The target was a RidA family protein from Streptomyces.

Target sequence: MTDAVRKVVTGAPWEEQFGYSRAVELPNGLVLVSGCTSVIGGQIAGGGPYEQAINSFNVAFDALKKLDLGPEDVVRTRMYITHARDVDEVGRAHKELFEAVRPAASMIIVSGFVDPSLVVEVEVEAYRSGAE

Starting binder sequence: GLRTYFAYFDFRVGGQRIFQVVVIEVDDDEDVSEDELIERAAEKGNPIFLFRALLDNAESSEIEIRRYRR

All structures and outcomes described here are computed predictions, and none has been checked by experiment.

## Round 1

Binder Phe19 was mutated to His, Gln20 to Trp and Glu25 to Lys, all in the second strand. Phe19 had rested against target Phe61, Asp62 and Lys65, Gln20 had touched target Asn58, and Glu25 had sat near the like-charged target Glu99.

The variant ranked level with the starting design, which remained the baseline. On the target, His19 gained a backbone hydrogen bond to Asp62 but left Phe61, Trp20 covered Asn55 and Asn58, and Lys25 formed a salt bridge with Glu99. Gains and losses may have cancelled.

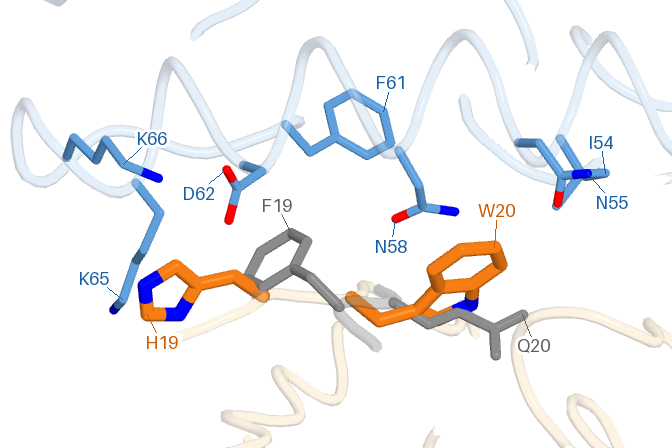
Phe19 to His and Gln20 to Trp, with old side chains gray, new ones orange and target residues, including Asn55, Asn58, Phe61 and Asp62, blue. Here and below, any dashes link polar atoms that lie close in one sampled model; a bond that most other predictions lack is treated as absent in the text.

## Round 2

Phe19 to His was paired with Phe6 to Tyr in the binder's first strand, where Phe6 had contacted target Pro71 and Glu72.

The pair scored below the baseline. Both residues kept their partners, and Tyr6 also reached target Val101 and hydrogen-bonded to the backbone of target Leu97. Binder Glu64, however, lost its salt bridge to target Lys65. These contacts did not clearly explain the decline.

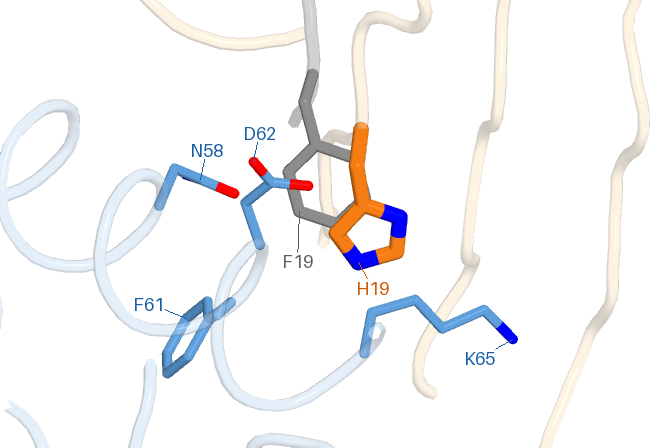
Phe19 to His beside target Phe61, Asp62 and Lys65.

## Round 3

Binder Phe19 to His and Gln20 to Trp were combined, replacing residues that had lain along the target helix from Asn58 to Lys65.

The design ranked far worse and could not be placed reliably on the target. It differed from round 1 only in lacking Glu25 to Lys, so that mutation was helpful in this background, probably by turning repulsion from target Glu99 into attraction.

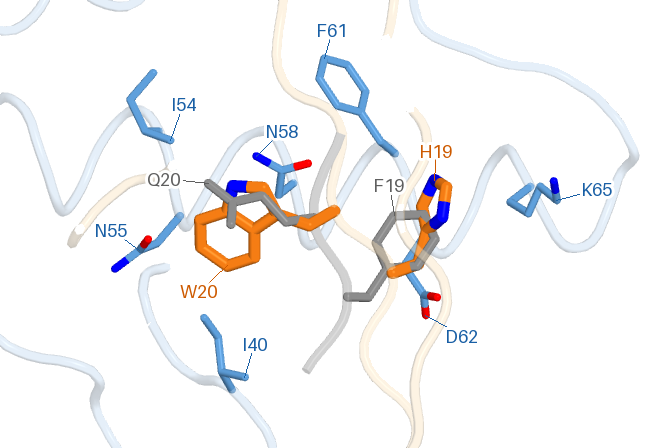
Phe19 to His and Gln20 to Trp near target Asn55, Asn58, Phe61 and Lys65.

## Round 4

Phe19 to His and Gln20 to Trp were joined by Phe49 to Ala in the binder's second helix, where Phe49 had made no lasting target contact.

This combination also scored far below the baseline, and its binding mode was uncertain. Removing the ring at position 49 did not rescue the strand mutations.

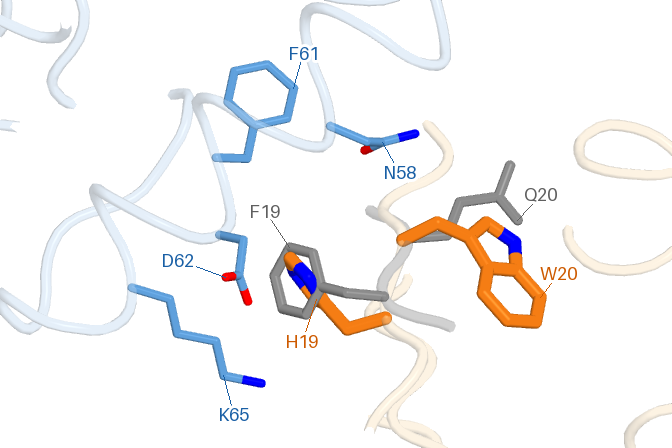
Phe19 to His and Gln20 to Trp with target Asn58, Phe61, Asp62 and Lys65.

## Round 5

Binder Gln16 to Phe and Lys44 to Tyr accompanied Phe19 to His. Gln16, in the second strand, had grazed target Ile40, Gly41 and Gln43, while Lys44, in the first helix, had formed a salt bridge with target Glu96.

The set was predicted to be very harmful, and no dependable complex emerged. Tyrosine cannot supply lysine's charge, but that cost could not be separated from the other changes.

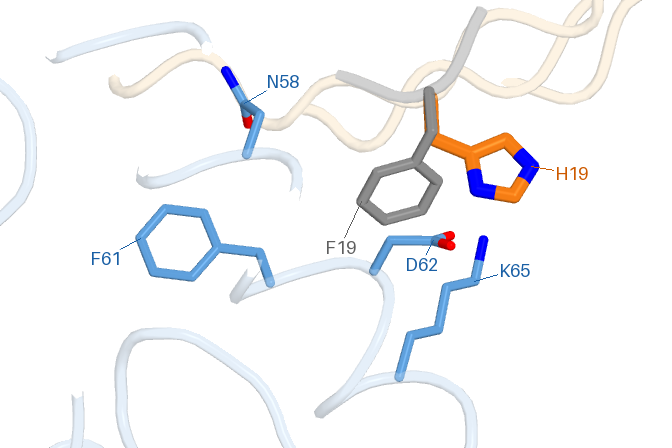
Phe19 to His facing target Phe61, Asp62 and Lys65.

## Round 6

Binder Phe6 to Tyr, beside target Pro71 and Glu72, was tested with Arg17 to Glu. Arg17, in the second strand, had formed a salt bridge with target Asp62 while lying near target Lys66.

The result fell far below the baseline. Tyr6 kept the same partners, but Glu17 disengaged, and contacts with target Ile40 and Lys65 were lost elsewhere. An acid at position 17 may have been repelled by target Asp62.

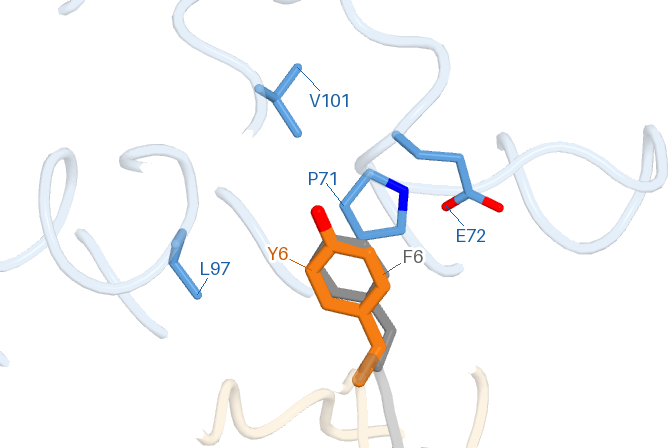
Phe6 to Tyr among target Pro71, Glu72, Leu97 and Val101.

## Round 7

The binder received Phe6 to Tyr, Gln20 to Trp and, in its first helix, Pro47 to Glu. On the target, Phe6 had touched Pro71 and Glu72, Gln20 had met Asn58, and Pro47 had leaned on Tyr50, Glu51 and Ile54.

This variant ranked better and became the baseline. Tyr6 kept its contacts, and Trp20 spanned target Asn55 and Asn58. Glu47 made no stable contact, while binder Ile48 settled against target Glu51 and Ile54. Binder Phe19 left target Phe61 and gained a backbone hydrogen bond to target Asp62, which lost its salt bridge with binder Arg17. The broad indole and the repacked loop may have helped, although no mutation was isolated.

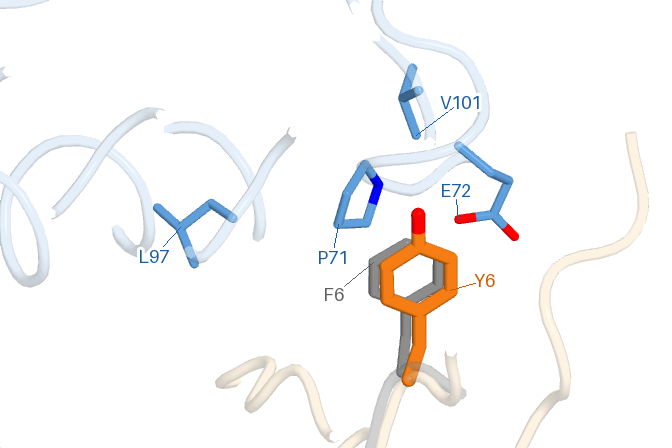
Phe6 to Tyr near target Pro71, Glu72, Leu97 and Val101.

## Round 8

Binder Ile18 was mutated to Val, Ile48 to Arg and Phe49 to Asp. Ile18 had brushed target Asp62, the loop residue Ile48 had contacted target Glu51 and Ile54, and Phe49 had made a backbone hydrogen bond to that same glutamate.

Together they were predicted to be harmful. Arg48 nevertheless added a hydrogen bond to target Tyr50 and a salt bridge to target Glu51, and the other two positions kept their contacts. The new polar bonds may not have repaid the cost of stripping water from charged groups.

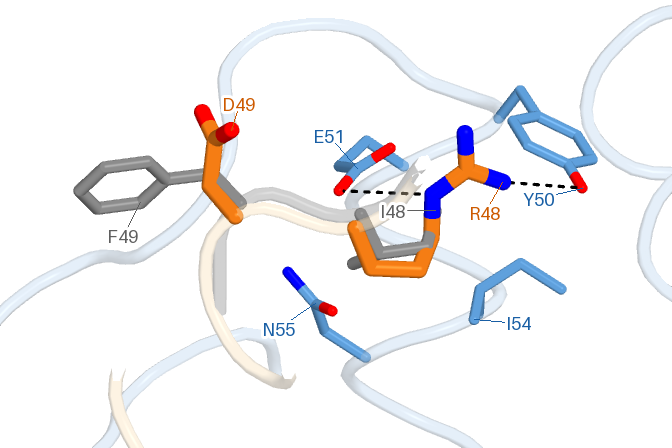
Ile48 to Arg and Phe49 to Asp beside target Tyr50, Glu51 and Ile54.

## Round 9

The binder mutations were Val21 to Ala and Val23 to Leu in the second strand, and Tyr68 to Leu near the C-terminus. On the target, Val21 had contacted Phe61 and Pro71, Val23 had touched Leu97, and Tyr68 had covered Glu72, Ala100 and Val101.

The variant ranked far worse. Ala21 retained the backbone hydrogen bond to target Asn58 but lost target Phe61, Leu23 added target Glu96, and Leu68 reached only target Glu72. Poorer coverage of this largely nonpolar surface was a plausible cause.

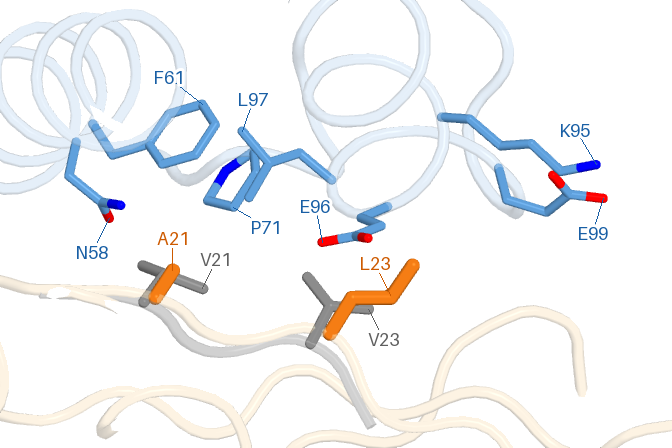
Val21 to Ala and Val23 to Leu with target Phe61, Pro71, Glu96 and Leu97.

## Round 10

Binder Phe19 to Lys was combined with Glu25 to Asn. Phe19 had lain against target Asp62 and Lys65, and Glu25 near target Glu99.

The pair scored far below the baseline. Lys19 preserved the old contacts and Asn25 removed a like-charge pairing, so lost contacts were no explanation. A positive charge beside target Lys65 and Lys66 may have been unfavorable.

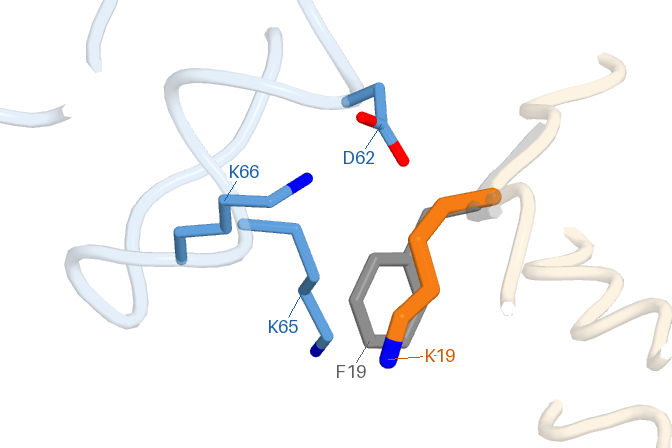
Phe19 to Lys next to target Asp62, Lys65 and Lys66.

## Round 11

Ile48 to Leu, Phe49 to Asp and Leu50 to Pro altered the entry to the binder's second helix. On the target, Ile48 had touched Glu51 and Ile54, Phe49 had hydrogen-bonded to Glu51, and Leu50 had contacted Ile40, Ala45 and Asn55.

The set was predicted to be harmless but no better, and the baseline was kept. Leu48 and Pro50 held the same partners, while Asp49 lost the backbone hydrogen bond. That bond appeared dispensable, at least with nonpolar neighbors in place.

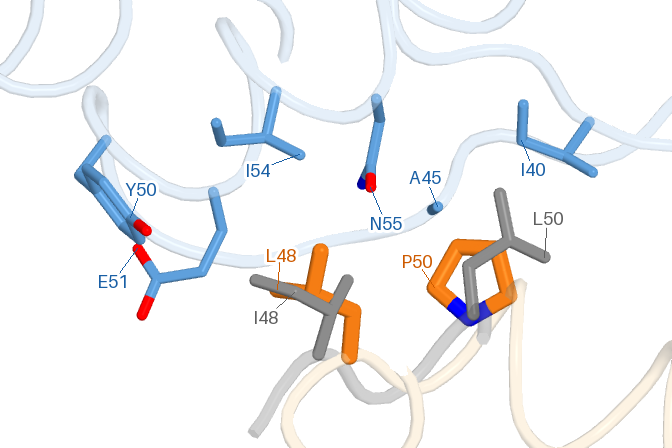
Leu50 to Pro and Ile48 to Leu near target Ile40, Ala45, Glu51 and Ile54.

## Round 12

Binder Arg17 was changed to Glu, Lys44 to Asn and Phe49 to Asn. Arg17 had only skimmed target Asp62 and Lys66, Lys44 had lightly touched target Glu96, and Phe49 had held its backbone bond to target Glu51.

The design ranked worse. Asn49 kept that bond and added packing, Glu17 stayed marginal, and Asn44 made no lasting contact. Losing positive charge near target acids may have mattered even without close contact.

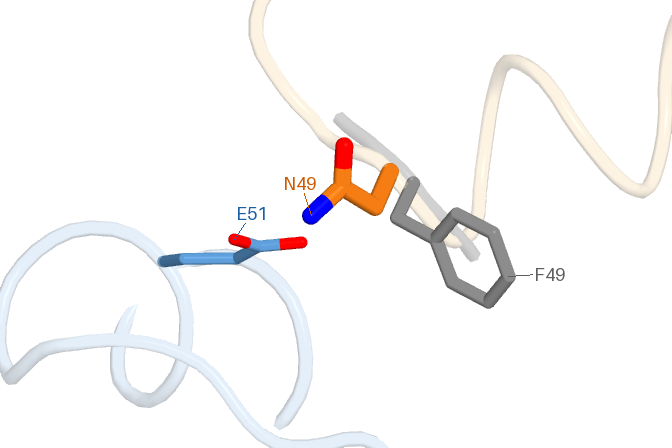
Phe49 to Asn beside target Glu51.

## Round 13

Binder Ile48 to Met was paired with Arg70 to Leu. Ile48 had rested on target Glu51 and Ile54, whereas the terminal Arg70 had no consistent partner.

The baseline scored above this variant. Met48 touched the same residues and Leu70 remained free, but binder Phe49 lost its backbone bond to target Glu51. Since round 11 tolerated that loss, methionine's flexibility or the missing terminal charge may have contributed.

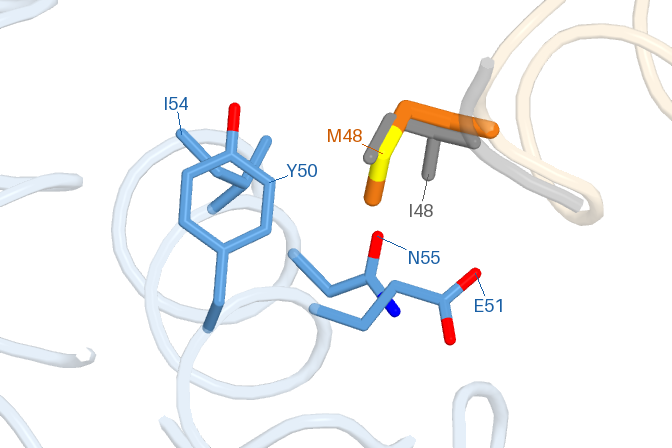
Ile48 to Met with target Tyr50, Glu51, Ile54 and Asn55.

## Round 14

Tyr8 to Asp and Trp20 to Asp were made in the binder's first and second strands. Tyr8 had contacted target Lys65 and Pro71 and hydrogen-bonded to target Glu72, while Trp20 had covered target Asn55 and Asn58.

These mutations were predicted to be very harmful, leaving the binder without a reliable placement. Short, charged side chains probably could not replace the packing surface of the rings.

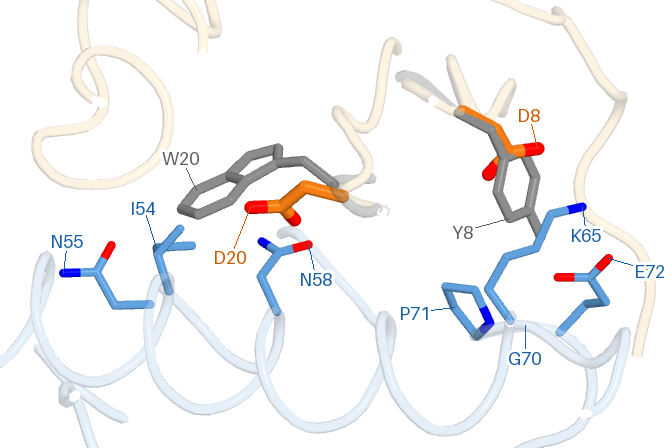
Tyr8 to Asp and Trp20 to Asp, overlaid on the earlier design's pose, near target Asn55, Asn58, Lys65, Pro71 and Glu72.

## Round 15

Binder Trp20 was mutated to Leu, Ile48 to Glu and Arg70 to Lys. Trp20 and Ile48 had lined the target helix from Glu51 to Asn58, and Arg70 had been unengaged.

The variant ranked far worse, and its position on the target was unresolved. Less surface at position 20 and an acid facing target Glu51 were both possible causes.

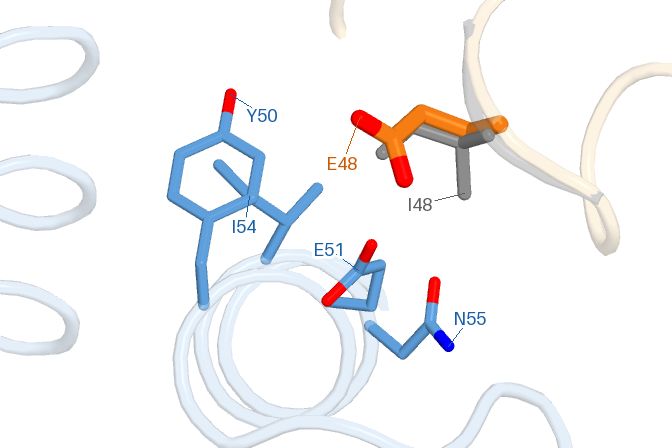
Ile48 to Glu facing target Tyr50, Glu51 and Ile54.

## Round 16

Phe19 to Tyr and Val21 to Ser placed hydroxyls on the binder's second strand. Phe19 had touched target Asp62 and Lys65, and Val21 target Phe61 and Pro71.

The ranking was essentially unchanged, so the baseline stood. Both residues preserved their packing and backbone hydrogen bonds, and Tyr19 also reached target Lys66. Unlike alanine in round 9, serine maintained contact with target Phe61, which may explain why it was tolerated.

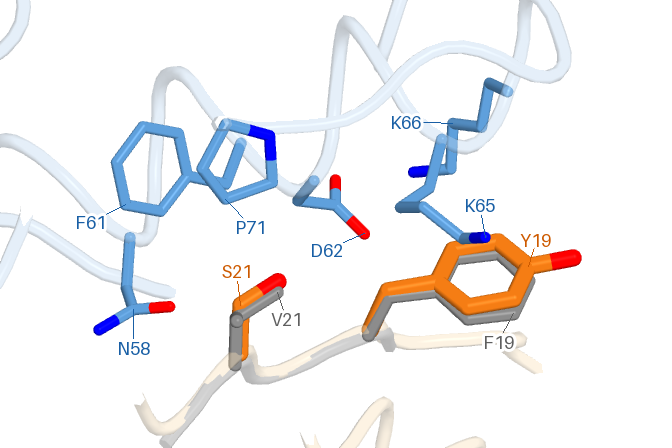
Phe19 to Tyr and Val21 to Ser among target Phe61, Asp62, Lys65, Lys66 and Pro71.

## Round 17

Binder Glu25 to Lys was combined with Leu50 to Ala. Glu25 had faced the like charge of target Glu99, and Leu50 had contacted target Ile40, Ala45 and Asn55.

The pair scored above the baseline and was carried forward. Lys25 formed a salt bridge with target Glu99 and lay against target Glu96. Ala50 retained only target Ile40, which binder Leu54 now also touched. The charge reversal probably helped, as rounds 1 and 3 suggested, but its share here was not isolated.

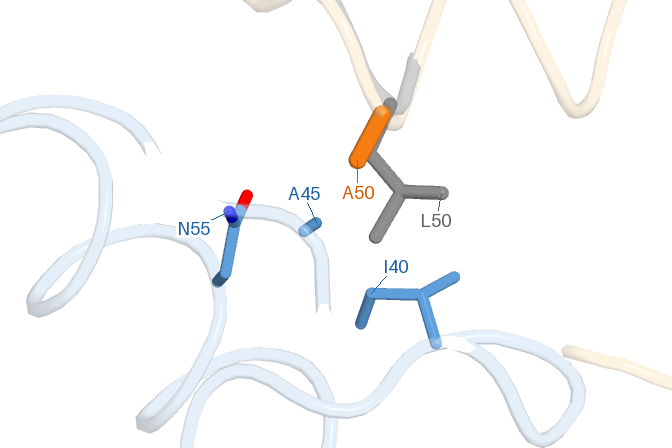
Leu50 to Ala beside target Ile40, Ala45 and Asn55.

## Round 18

Binder Phe19 was changed to Leu, Ala50 to Leu and Arg69 to Asp. Phe19 had contacted target Asp62, Lys65 and Lys66, Ala50 had touched target Ile40, and Arg69, in the tail, had no stable partner.

This design ranked far worse and was not kept. Leu19 traded target Lys66 for Phe61, and Leu50 regained target Ala45 and Asn55 while binder Leu54 left target Ile40. The lost aromatic ring, the added bulk or the new negative charge could each have contributed.

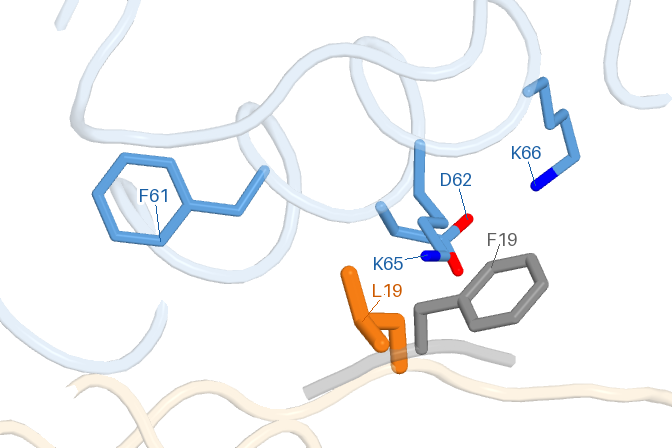
Phe19 to Leu with target Phe61, Asp62, Lys65 and Lys66.

## Final design and target preferences

The round 17 design was the best overall and ranked far better than the start, with a confidently predicted interface. It carried Phe6 to Tyr, Gln20 to Trp, Glu25 to Lys, Pro47 to Glu and Leu50 to Ala.

Final binder sequence: GLRTYYAYFDFRVGGQRIFWVVVIKVDDDEDVSEDELIERAAEKGNEIFAFRALLDNAESSEIEIRRYRR

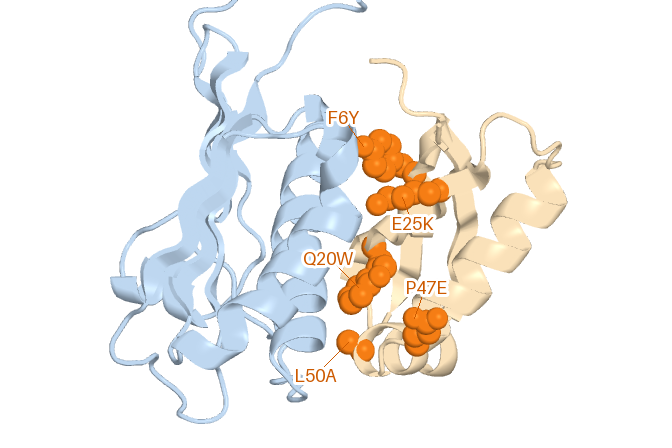
The final complex, with the target pale blue, the binder pale orange and side chains that differ from the start as orange spheres.

The predictions favored a binder strand running along the target helix, with backbone hydrogen bonds from binder positions 19 and 21 to target Asp62 and Asn58. They favored Phe or Tyr at 19, Trp at 20, and a compact residue at 21 that still reached target Phe61. Binder Tyr6, Tyr8, Val23 and Tyr68 covered the adjoining target surface around Pro71, Leu97 and Val101. Ile or Leu at binder position 48 suited target Ile54, and Ala sufficed at 50 beside target Ile40. Because mutations came in groups, most of these preferences were inferred; the best supported was Lys at binder position 25, opposite target Glu99.

The predictions disfavored designs with an acid at binder position 17, a charge at 19 or 48, no lysine at 44, or smaller replacements for the rings at 8, 19, 20 and 68. Extra contacts alone did not ensure a better ranking, and the preferred binder combined broad aromatic packing with positive charge facing target Glu96 and Glu99.